# Design review: a minibinder against ribonuclease P protein

The target is the ribonuclease P protein component from Alphaproteobacteria.

Target sequence: MKASMKTRKDFLAAARAEKWVGPVMLVQQRDREDANPKVRVGFTASKKVGNAVARNRAKRRLRALSAELLEGSAQPGCDYVWIAKRGTVKAPYWKLRRDGTRALQHLTKACRADKLPAGSTA

Starting binder sequence: DEEDFDEATLLRMAAVQARAMEIAAEYGADEVELDLDVDGGEDLDAEPEPTTEDGRKVFRMRVRDRPAQ

Computed backbone of the complex, before any changes:
């Protein structure tokens, strides 16, 4: 099955995403603003990471990390995108956890600053 | 340099991922794995591979440049 990837509107939405760049991964967060509280998670590996085996390993490691870190801390209605770098394949897992923890702390801080004035007290 | 993505590339990758998440949602998937053979341009073909792993609906997508016509 093939799907056409027309991305013009998604490109504009992606430009608004919060992001965190680290030594062994990138993490992006986007509030969908669609009244759906579901959290969605994506894992991206490009050819810069390596061959198919390396890309699959990187995504599996990020998936495991995401499950560990987001279980209690994900923001409702947000998309989280974990993007592999070459280091995602080979770095010790503690470095992945370090980067992921720092990314979520940053992204949660930005999200909370946005939400506090918007209505937690109204 | 070899570890960094430039800003335009990051935006294209994010756009491709956002579209992949929309496609996956139509299948009820909870997670998406995206495999890029390209830098994430606008005219791409995706080959969705829905699967269930450990009781989760996982939507794996390989995205490549659309063949020139």
């Amino acid at each position: 099955m093939k799907a056409s990837m027309k991305t013009r509107k998604d490109f504009l939405a992606a430009a608004r995403a919060e992001k965190w760049v680290g030594p062994v991964m990138l993490v992006q967060q986007r509030d969908r603003e669609d009244a759906n509280p579901k959290v969605r998670v994506g894992f991206t590996a490009s050819k810069k990471v390596g061959n198919a085996v390396a890309r699959n390993r990187a995504k599996r490691r990020l998936r495991a990390l995401s499950a560990e870190l987001l279980e209690g801390s994900a923001q409702p209605g947000c998309d989280y995108v974990w993007i592999a770098k070459r280091g995602t394949v080979k770095a010790p897992y503690w470095k992945l956890r370090r980067d992921g923890t720092r990314a979520l702390q940053h992204l949660t801080k930005a999200c909370r600053a946005d939400k506090l004035p918007a209505g937690s007290t109204a | 340099d070899e570890e960094d993505f430039d800003e335009a590339t990051l935006l294209r990758m994010a756009a491709v991922q956002a579209r992949a998440m929309e496609i996956a949602a139509e299948y009820g998937a909870d997670e998406v794995e995206l495999d890029l053979d390209v830098d994430g341009g606008e005219d791409l073909d995706a080959e969705p591979e829905p699967t269930t792993e450990d009781g989760r609906k996982v939507f794996r997508m390989r995205v490549r440049d659309r063949p020139a016509q």

Every structure and every effect on binding described here comes from computation, not experiment.

## 1. Leu10Val + Leu34Lys

Leu10Val + Leu34Lys is predicted to bind far more weakly than the baseline, here the starting design. In the baseline, binder Leu10 on the helix rests against target Leu26, while Leu34 on the first strand pairs its backbone with target Phe43 and Ala45 and covers Thr44. The mutant cannot be placed reliably on the target. A shortened hydrophobic contact or a buried charge could be responsible, and neither substitution is kept.

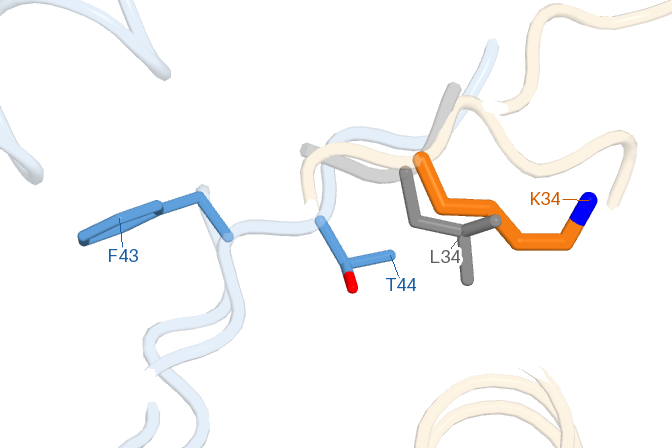
Leu34Lys beside target Phe43 and Thr44, with the old side chain in gray, the new one in orange and target residues in blue. Here and below, any dashes link polar atoms that lie close in one sampled model; the text follows the consensus of the predictions, so the two can differ.

## 2. Phe5Asp + Ala15Glu

After Phe5Asp + Ala15Glu, the binder is expected to hold the target about as tightly as the baseline does. Binder loop position 5 trades its contact with target Leu26 for a hydrogen bond to Ser46 and stays against Lys48. On the helix, Ala15 sits against target Asp10 and Phe11, whereas Glu15 only grazes Phe11. The binder's second strand loses backbone pairing, perhaps offset by new contacts from binder Asp4 to target Lys85 and Arg86. The baseline stays.

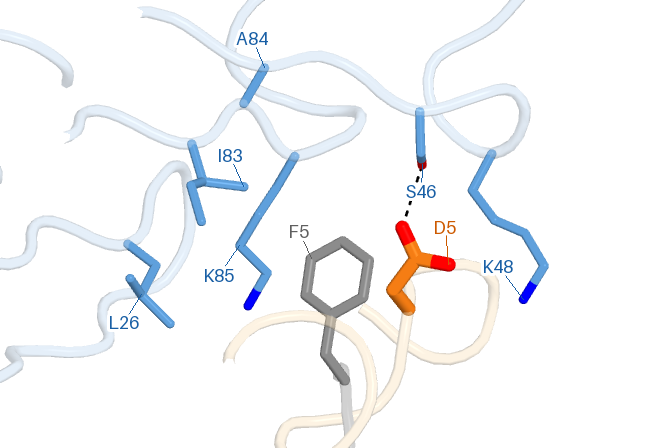
Phe5Asp with target Leu26, Ser46, Lys48 and Lys85.

## 3. Leu11Trp + Leu36Asn

For predicted binding, Leu11Trp + Leu36Asn is neutral. On the binder helix, Trp11 keeps leucine's contact with target Phe11 and meets target Ala14 instead of Ala15. On the first strand, Asn36 gives up target Thr44 but retains Ser46 and the backbone hydrogen bonds to Ala45 and Lys47. Such pairing needs no particular side chain, which may explain the tolerance. Neither substitution is retained.

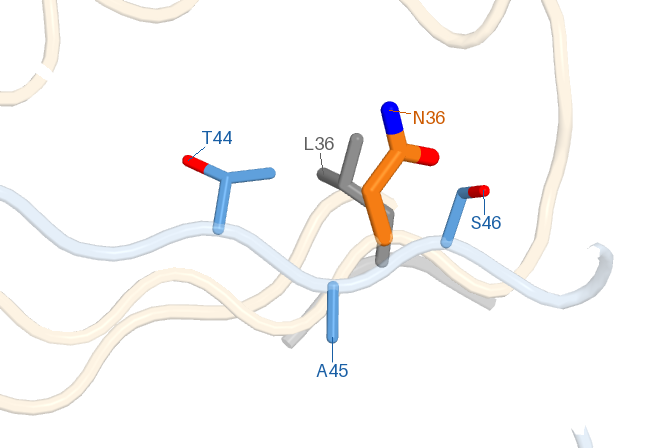
Leu36Asn with target Thr44, Ala45 and Ser46.

## 4. Tyr27Phe + Leu36Ile + Glu42Gln

The call for Tyr27Phe + Leu36Ile + Glu42Gln is that computed binding is flat. The ring at binder helix position 27 meets target Met1 with or without its hydroxyl. Binder Ile36 keeps target Thr44 and the backbone bond to Ala45, but lets go of Ser46 and Lys47. Binder loop residue Glu42 only brushes target Met5, Lys6 and Thr7 in this baseline, so little seems lost when Gln42 finds no lasting partner. The baseline is unchanged.

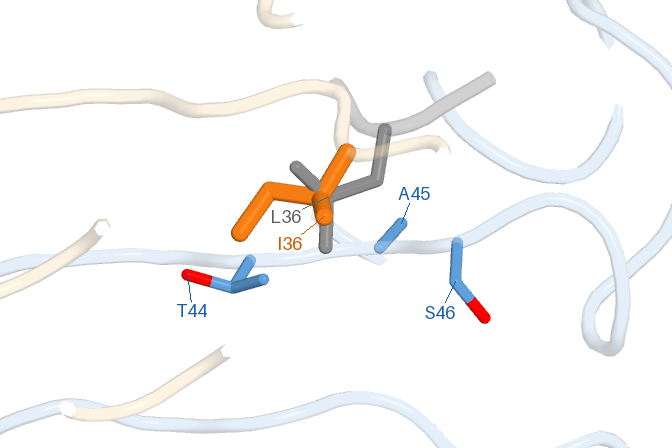
Leu36Ile beside target Thr44, Ala45 and Ser46.

## 5. Ala18Phe + Glu31Ile

The modeled complex suggests that Ala18Phe + Glu31Ile tightens binding relative to the baseline. Binder Ala18 on the helix scarcely reaches target Arg30, whereas Phe18 lies among target Ala13, Ala14, Ala17, Arg30 and Val81, apparently filling a largely nonpolar hollow. On the first strand, Ile31 exchanges a salt bridge with target Arg63 for hydrophobic contact with Phe43. Either substitution could supply the gain, and both enter the baseline.

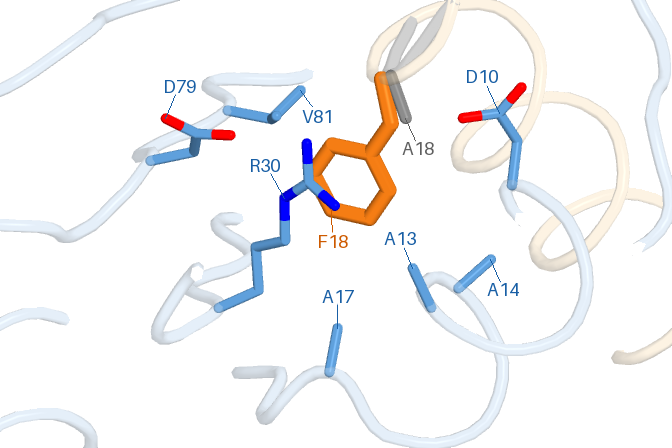
Ala18Phe among target Ala13, Ala14, Ala17, Arg30 and Val81.

## 6. Met13Leu

Met13Leu and the baseline are equivalent in predicted binding. Binder Met13 on the helix skims target Thr44, Ser46 and Ile83, while leucine settles against Ile83. Exchanging hydrophobic side chains of similar size probably alters the buried surface very little. Methionine stays.

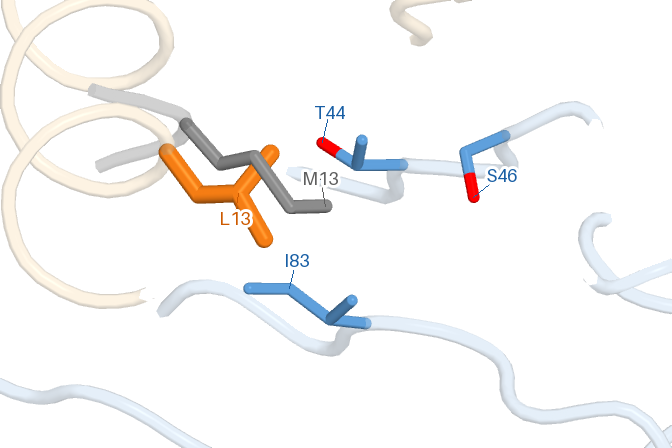
Met13Leu with target Thr44, Ser46 and Ile83.

## 7. Gln17Arg

After Gln17Arg, the modeled binder grips the target about as firmly as the baseline does. Binder Gln17 on the helix hydrogen-bonds to target Thr44 and touches Gly42 and Val81. Arginine loses that bond but lays its long side chain across target Thr44, Val81 and Ile83. With other helix contacts both gained and lost, the changes appear to cancel, and glutamine is retained.

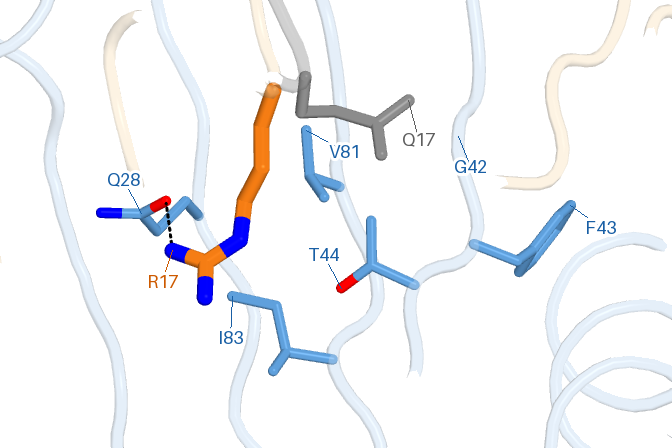
Gln17Arg with target Gly42, Thr44, Val81 and Ile83.

## 8. Leu10Phe

For binding to the target, Leu10Phe is predicted to be beneficial. Binder Leu10 meets only target Leu26, while the phenyl ring also reaches Lys19 and Gln28, suggesting room for a broader hydrophobic side chain. The binder shifts as well: its Leu11 leaves target Phe11 and Ala14 and picks up Arg16. The gain belongs to this single substitution, though some may come through that repositioning. Phe10 joins the baseline.

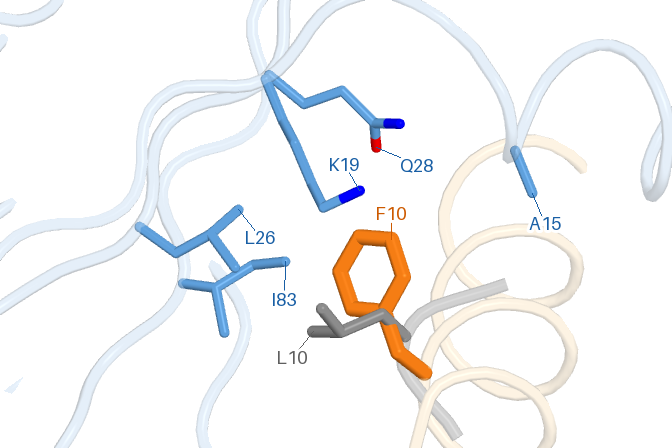
Leu10Phe with target Lys19, Leu26 and Gln28.

## 9. Asp39Glu + Leu44Tyr + Pro48Ser

For Asp39Glu + Leu44Tyr + Pro48Ser, predicted binding is up on the baseline. None of the replaced binder residues has a persistent target partner in that baseline. The longer Glu39 reaches from its loop to form a salt bridge with target Lys47. On the second strand, Tyr44 pairs its backbone with target Met5 and leans on Thr7, while Ser48 pairs with target Met1. Serine has the backbone NH that proline lacks, which may help the strands align, although individual contributions are unresolved. All three are carried forward.

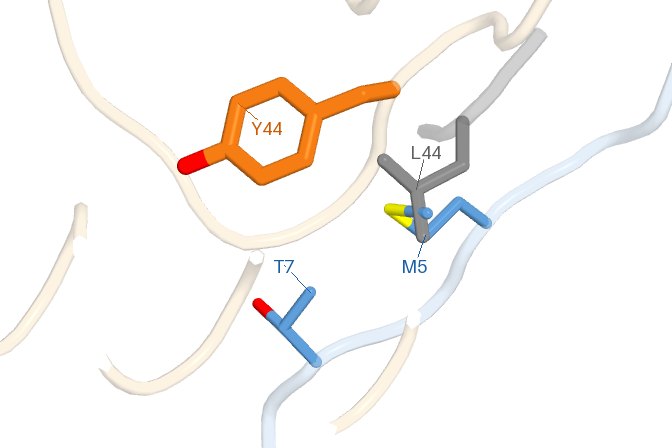
Leu44Tyr near target Met5 and Thr7, with the old binder laid onto the new pose.

## 10. Glu33Arg + Arg66Leu

The modeled complex suggests that Glu33Arg + Arg66Leu loosens binding compared with the baseline. Binder Glu33 on the first strand forms a salt bridge with target Arg63, and arginine turns this into a meeting of positive charges. In the binder's terminal loop, Leu66 cannot replace the hydrogen bond from Arg66 to target Ser4. Both changes plausibly cost something, and the mutant is dropped.

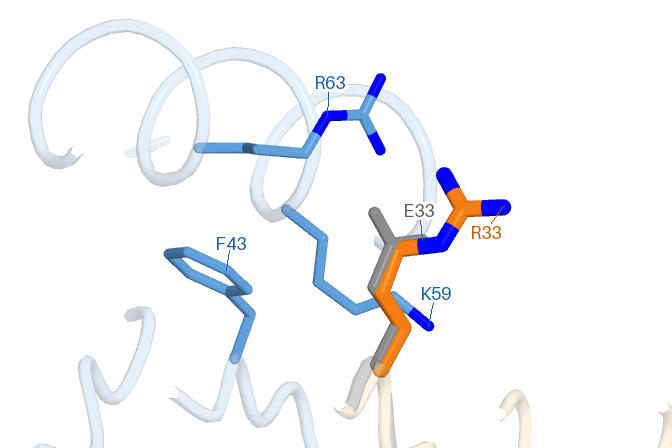
Glu33Arg with target Phe43, Lys59 and Arg63.

## 11. Ala15Glu + Glu42Thr

Against the baseline, Ala15Glu + Glu42Thr is far weaker in computed binding. Binder Glu42 by now hydrogen-bonds through its backbone to target Thr7 and lies against Arg8 and Phe11, whereas Thr42 merely skims target Met5 and Lys6. Binder Glu15 stays against target Asp10 and Phe11, putting acid beside acid, and binder Leu11 and Arg12 lose contacts with that target helix.

Ala15Glu is also present in the neutral mutant 2, so glutamate there is not always costly. The loss may reflect the detached loop, a less accommodating fit around position 15, or both. Neither substitution is kept.

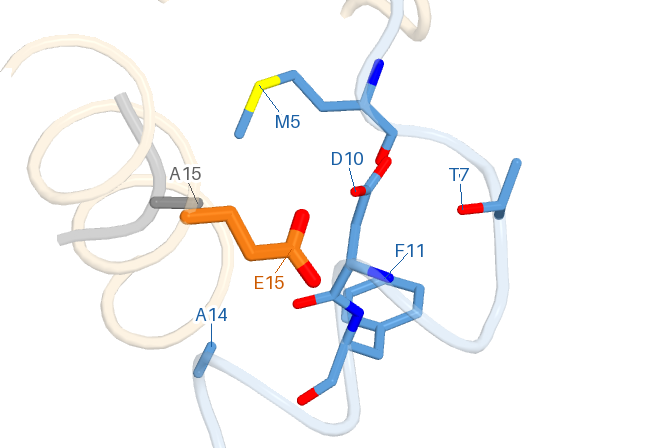
Ala15Glu with target Thr7, Asp10, Phe11 and Ala14.

## 12. Glu7Trp + Met21His + Phe59Tyr

After Glu7Trp + Met21His + Phe59Tyr, the binder is predicted to hold on more loosely than the baseline does. On the helix, Trp7 replaces a salt bridge to target Lys19 with packing against Lys19 and Val21. Binder His21, more polar and less flexible than methionine, keeps target Arg40, Val41 and Asp79 but loses Val81. On the third strand, Tyr59 disengages from target Met1. Salt bridges from binder Asp4 to target Lys85 and from binder Glu39 to target Lys47 also disappear. No single cause can be assigned, and the baseline stands.

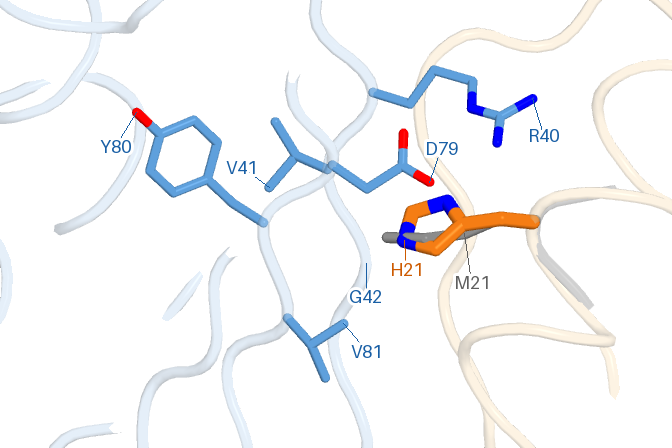
Met21His with target Arg40, Val41, Asp79 and Val81.

## 13. Ala15Ser

Ala15Ser is neutral for modeled binding. Like alanine, binder Ser15 fits against target Asp10 and Phe11, presumably because it is nearly as small. Binder Arg12 and Glu42 lose touch with target Phe11, and Glu42 sheds a hydrogen bond to target Thr7, so these particular contacts seem dispensable. Alanine stays.

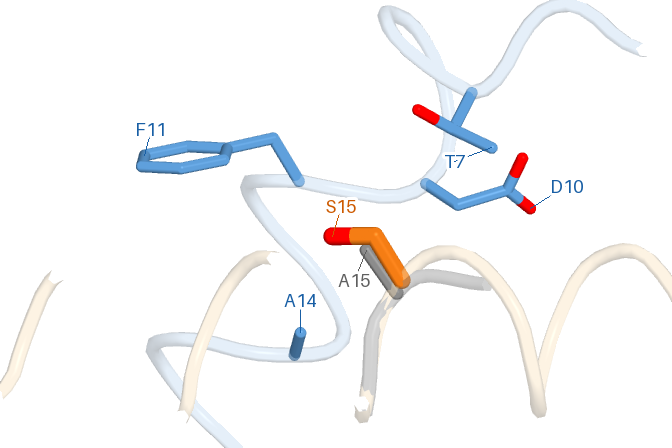
Ala15Ser beside target Thr7, Asp10, Phe11 and Ala14.

## 14. Glu3Asp + Phe59Met

The call for Glu3Asp + Phe59Met is that predicted binding is up. In the binder's opening loop, Asp3 hydrogen-bonds to the backbone of target Arg86, replacing glutamate's salt bridge and packing there. Binder Met59 touches target Met1, as phenylalanine does. Elsewhere, binder Gln17 gains a hydrogen bond to the backbone of target Phe43, and binder Phe18 reaches target Asp10. The local contacts do not clearly explain the improvement. Both substitutions enter the baseline.

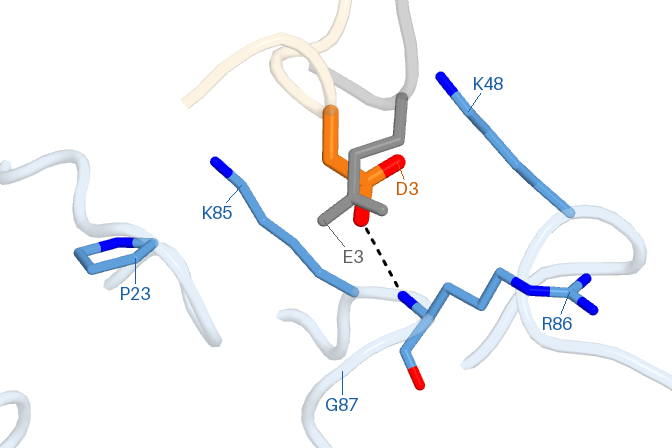
Glu3Asp with target Lys48, Lys85 and Arg86.

## 15. Val63Met

The modeled complex indicates that Val63Met loosens binding versus the baseline. Either side chain on the binder's third strand contacts target Met5. The differences lie on the helix: binder Ile23 gains target Met5 as binder Val16 loses it, and binder Phe18 parts from target Asp10 and Ala13. The longer methionine may disturb how the helix seats. Valine is retained.

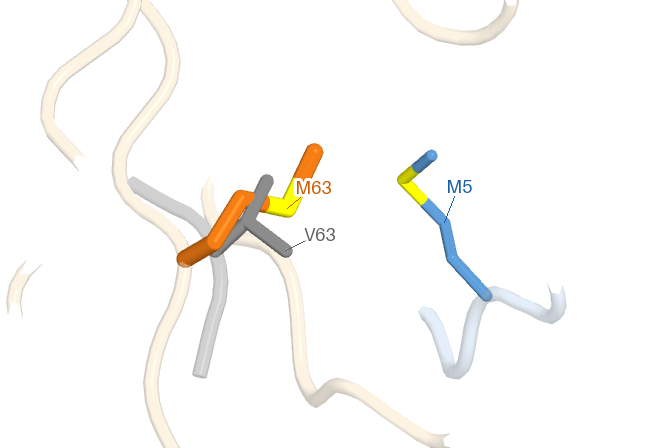
Val63Met beside target Met5.

## 16. Asp3Gln

Asp3Gln is stronger than the baseline in predicted binding. Binder Gln3 preserves the hydrogen bond to the backbone of target Arg86 and adds another to the backbone of Lys48. It also bonds through its own backbone to target Lys85 and nestles against Lys85 and Arg86. Although these neighbors are basic, a longer amide that can donate hydrogen bonds appears to suit them better than a short acid. Gln3 is carried forward.

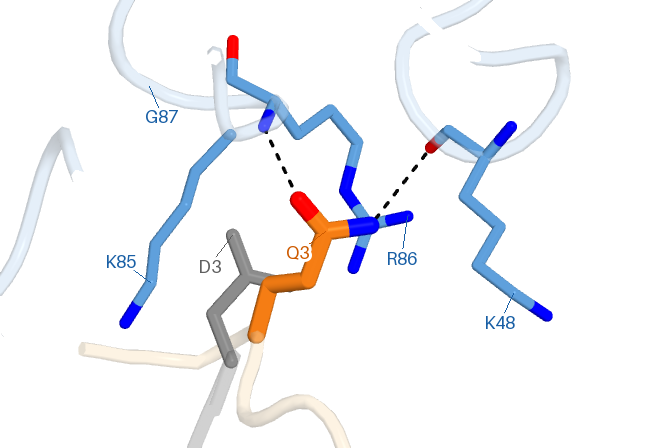
Asp3Gln with target Lys48, Lys85 and Arg86.

## 17. Leu34Val + Tyr44Phe

After Leu34Val + Tyr44Phe, the expected hold on the target is about the same as the baseline's. Binder Val34 preserves the backbone pairing with target Phe43 and Ala45 and still covers Thr44. Binder Phe44 likewise keeps target Met5 and Thr7. A smaller hydrophobe seems adequate at position 34, and the hydroxyl at 44 appears unnecessary. The baseline stays.

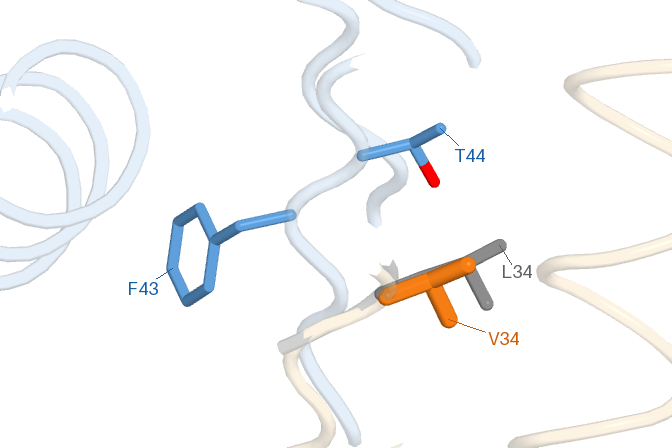
Leu34Val with target Phe43 and Thr44.

## 18. Val32Ile

For computed binding, Val32Ile is neutral. Position 32 on the binder's first strand engages target Val41 and Phe43 through backbone hydrogen bonds, which either β-branched residue supports. Binder Phe18, Met21 and Ala46 lose contact with target Gln28, Val81 and Met5, respectively, without evident cost. Valine stays.

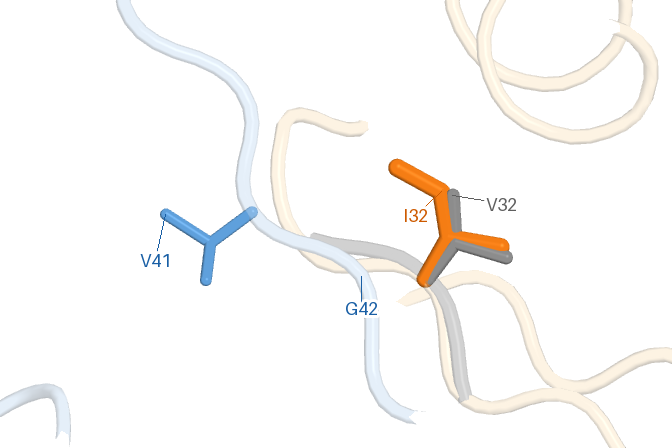
Val32Ile with target Val41 and Gly42.

## The resulting design

The best design comes from mutant 16 and is predicted to bind far better than the start. It carries Glu3Gln + Leu10Phe + Ala18Phe + Glu31Ile + Asp39Glu + Leu44Tyr + Pro48Ser + Phe59Met.

Final binder sequence: DEQDFDEATFLRMAAVQFRAMEIAAEYGADIVELDLDVEGGEDYDAESEPTTEDGRKVMRMRVRDRPAQ

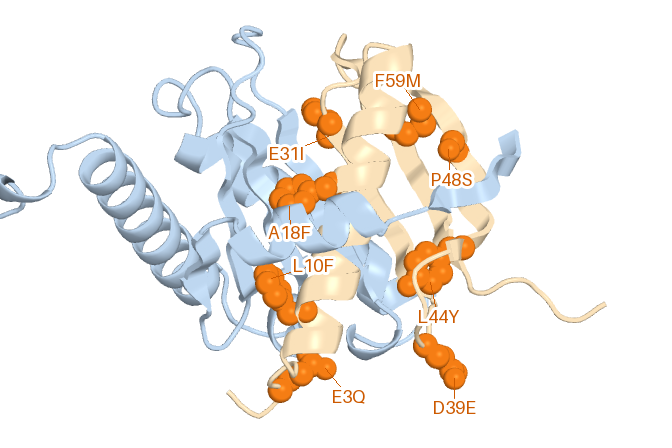
The whole final complex, with the target in pale blue, the binder in pale orange and side chains that differ from the start as orange spheres.

## What this target wants from a binder

The predictions favor backbone pairing along two stretches of the target. Binder positions 32, 34 and 36 follow target Val41 through Lys47, while binder positions 42, 44, 46 and 48 follow target Thr7 back to Met1. Conservative substitutions are tolerated at 32, 34, 36 and 44, as is asparagine at 36.

On the binder helix, the models favor broad hydrophobic side chains: Phe10 against target Lys19, Leu26 and Gln28, and Phe18 between the target's alanine-rich helix and Val81. Phe10 helps on its own, whereas Phe18 shares its evidence with binder Ile31, which covers target Phe43. Binder position 15 accepts a small alanine or serine, and position 17 accepts glutamine or arginine.

Around this core, the favored design uses Gln3 to hydrogen-bond with the target backbone at Lys48 and Arg86. Its acids face the target's basic residues: Glu33 to Arg63, Asp35 to Arg55, Glu39 to Lys47 and Glu42 to Arg8.

The predictions argue directly against methionine at binder position 63. The other warnings come from combined substitutions, most strongly Leu10Val + Leu34Lys and Ala15Glu + Glu42Thr, followed by Glu33Arg + Arg66Leu and Glu7Trp + Met21His + Phe59Tyr. By inference, they favor keeping position 34 nonpolar, keeping further positive charge away from target Arg63, and preserving both the packing of binder Met21 and the hold of the binder loop on target Thr7.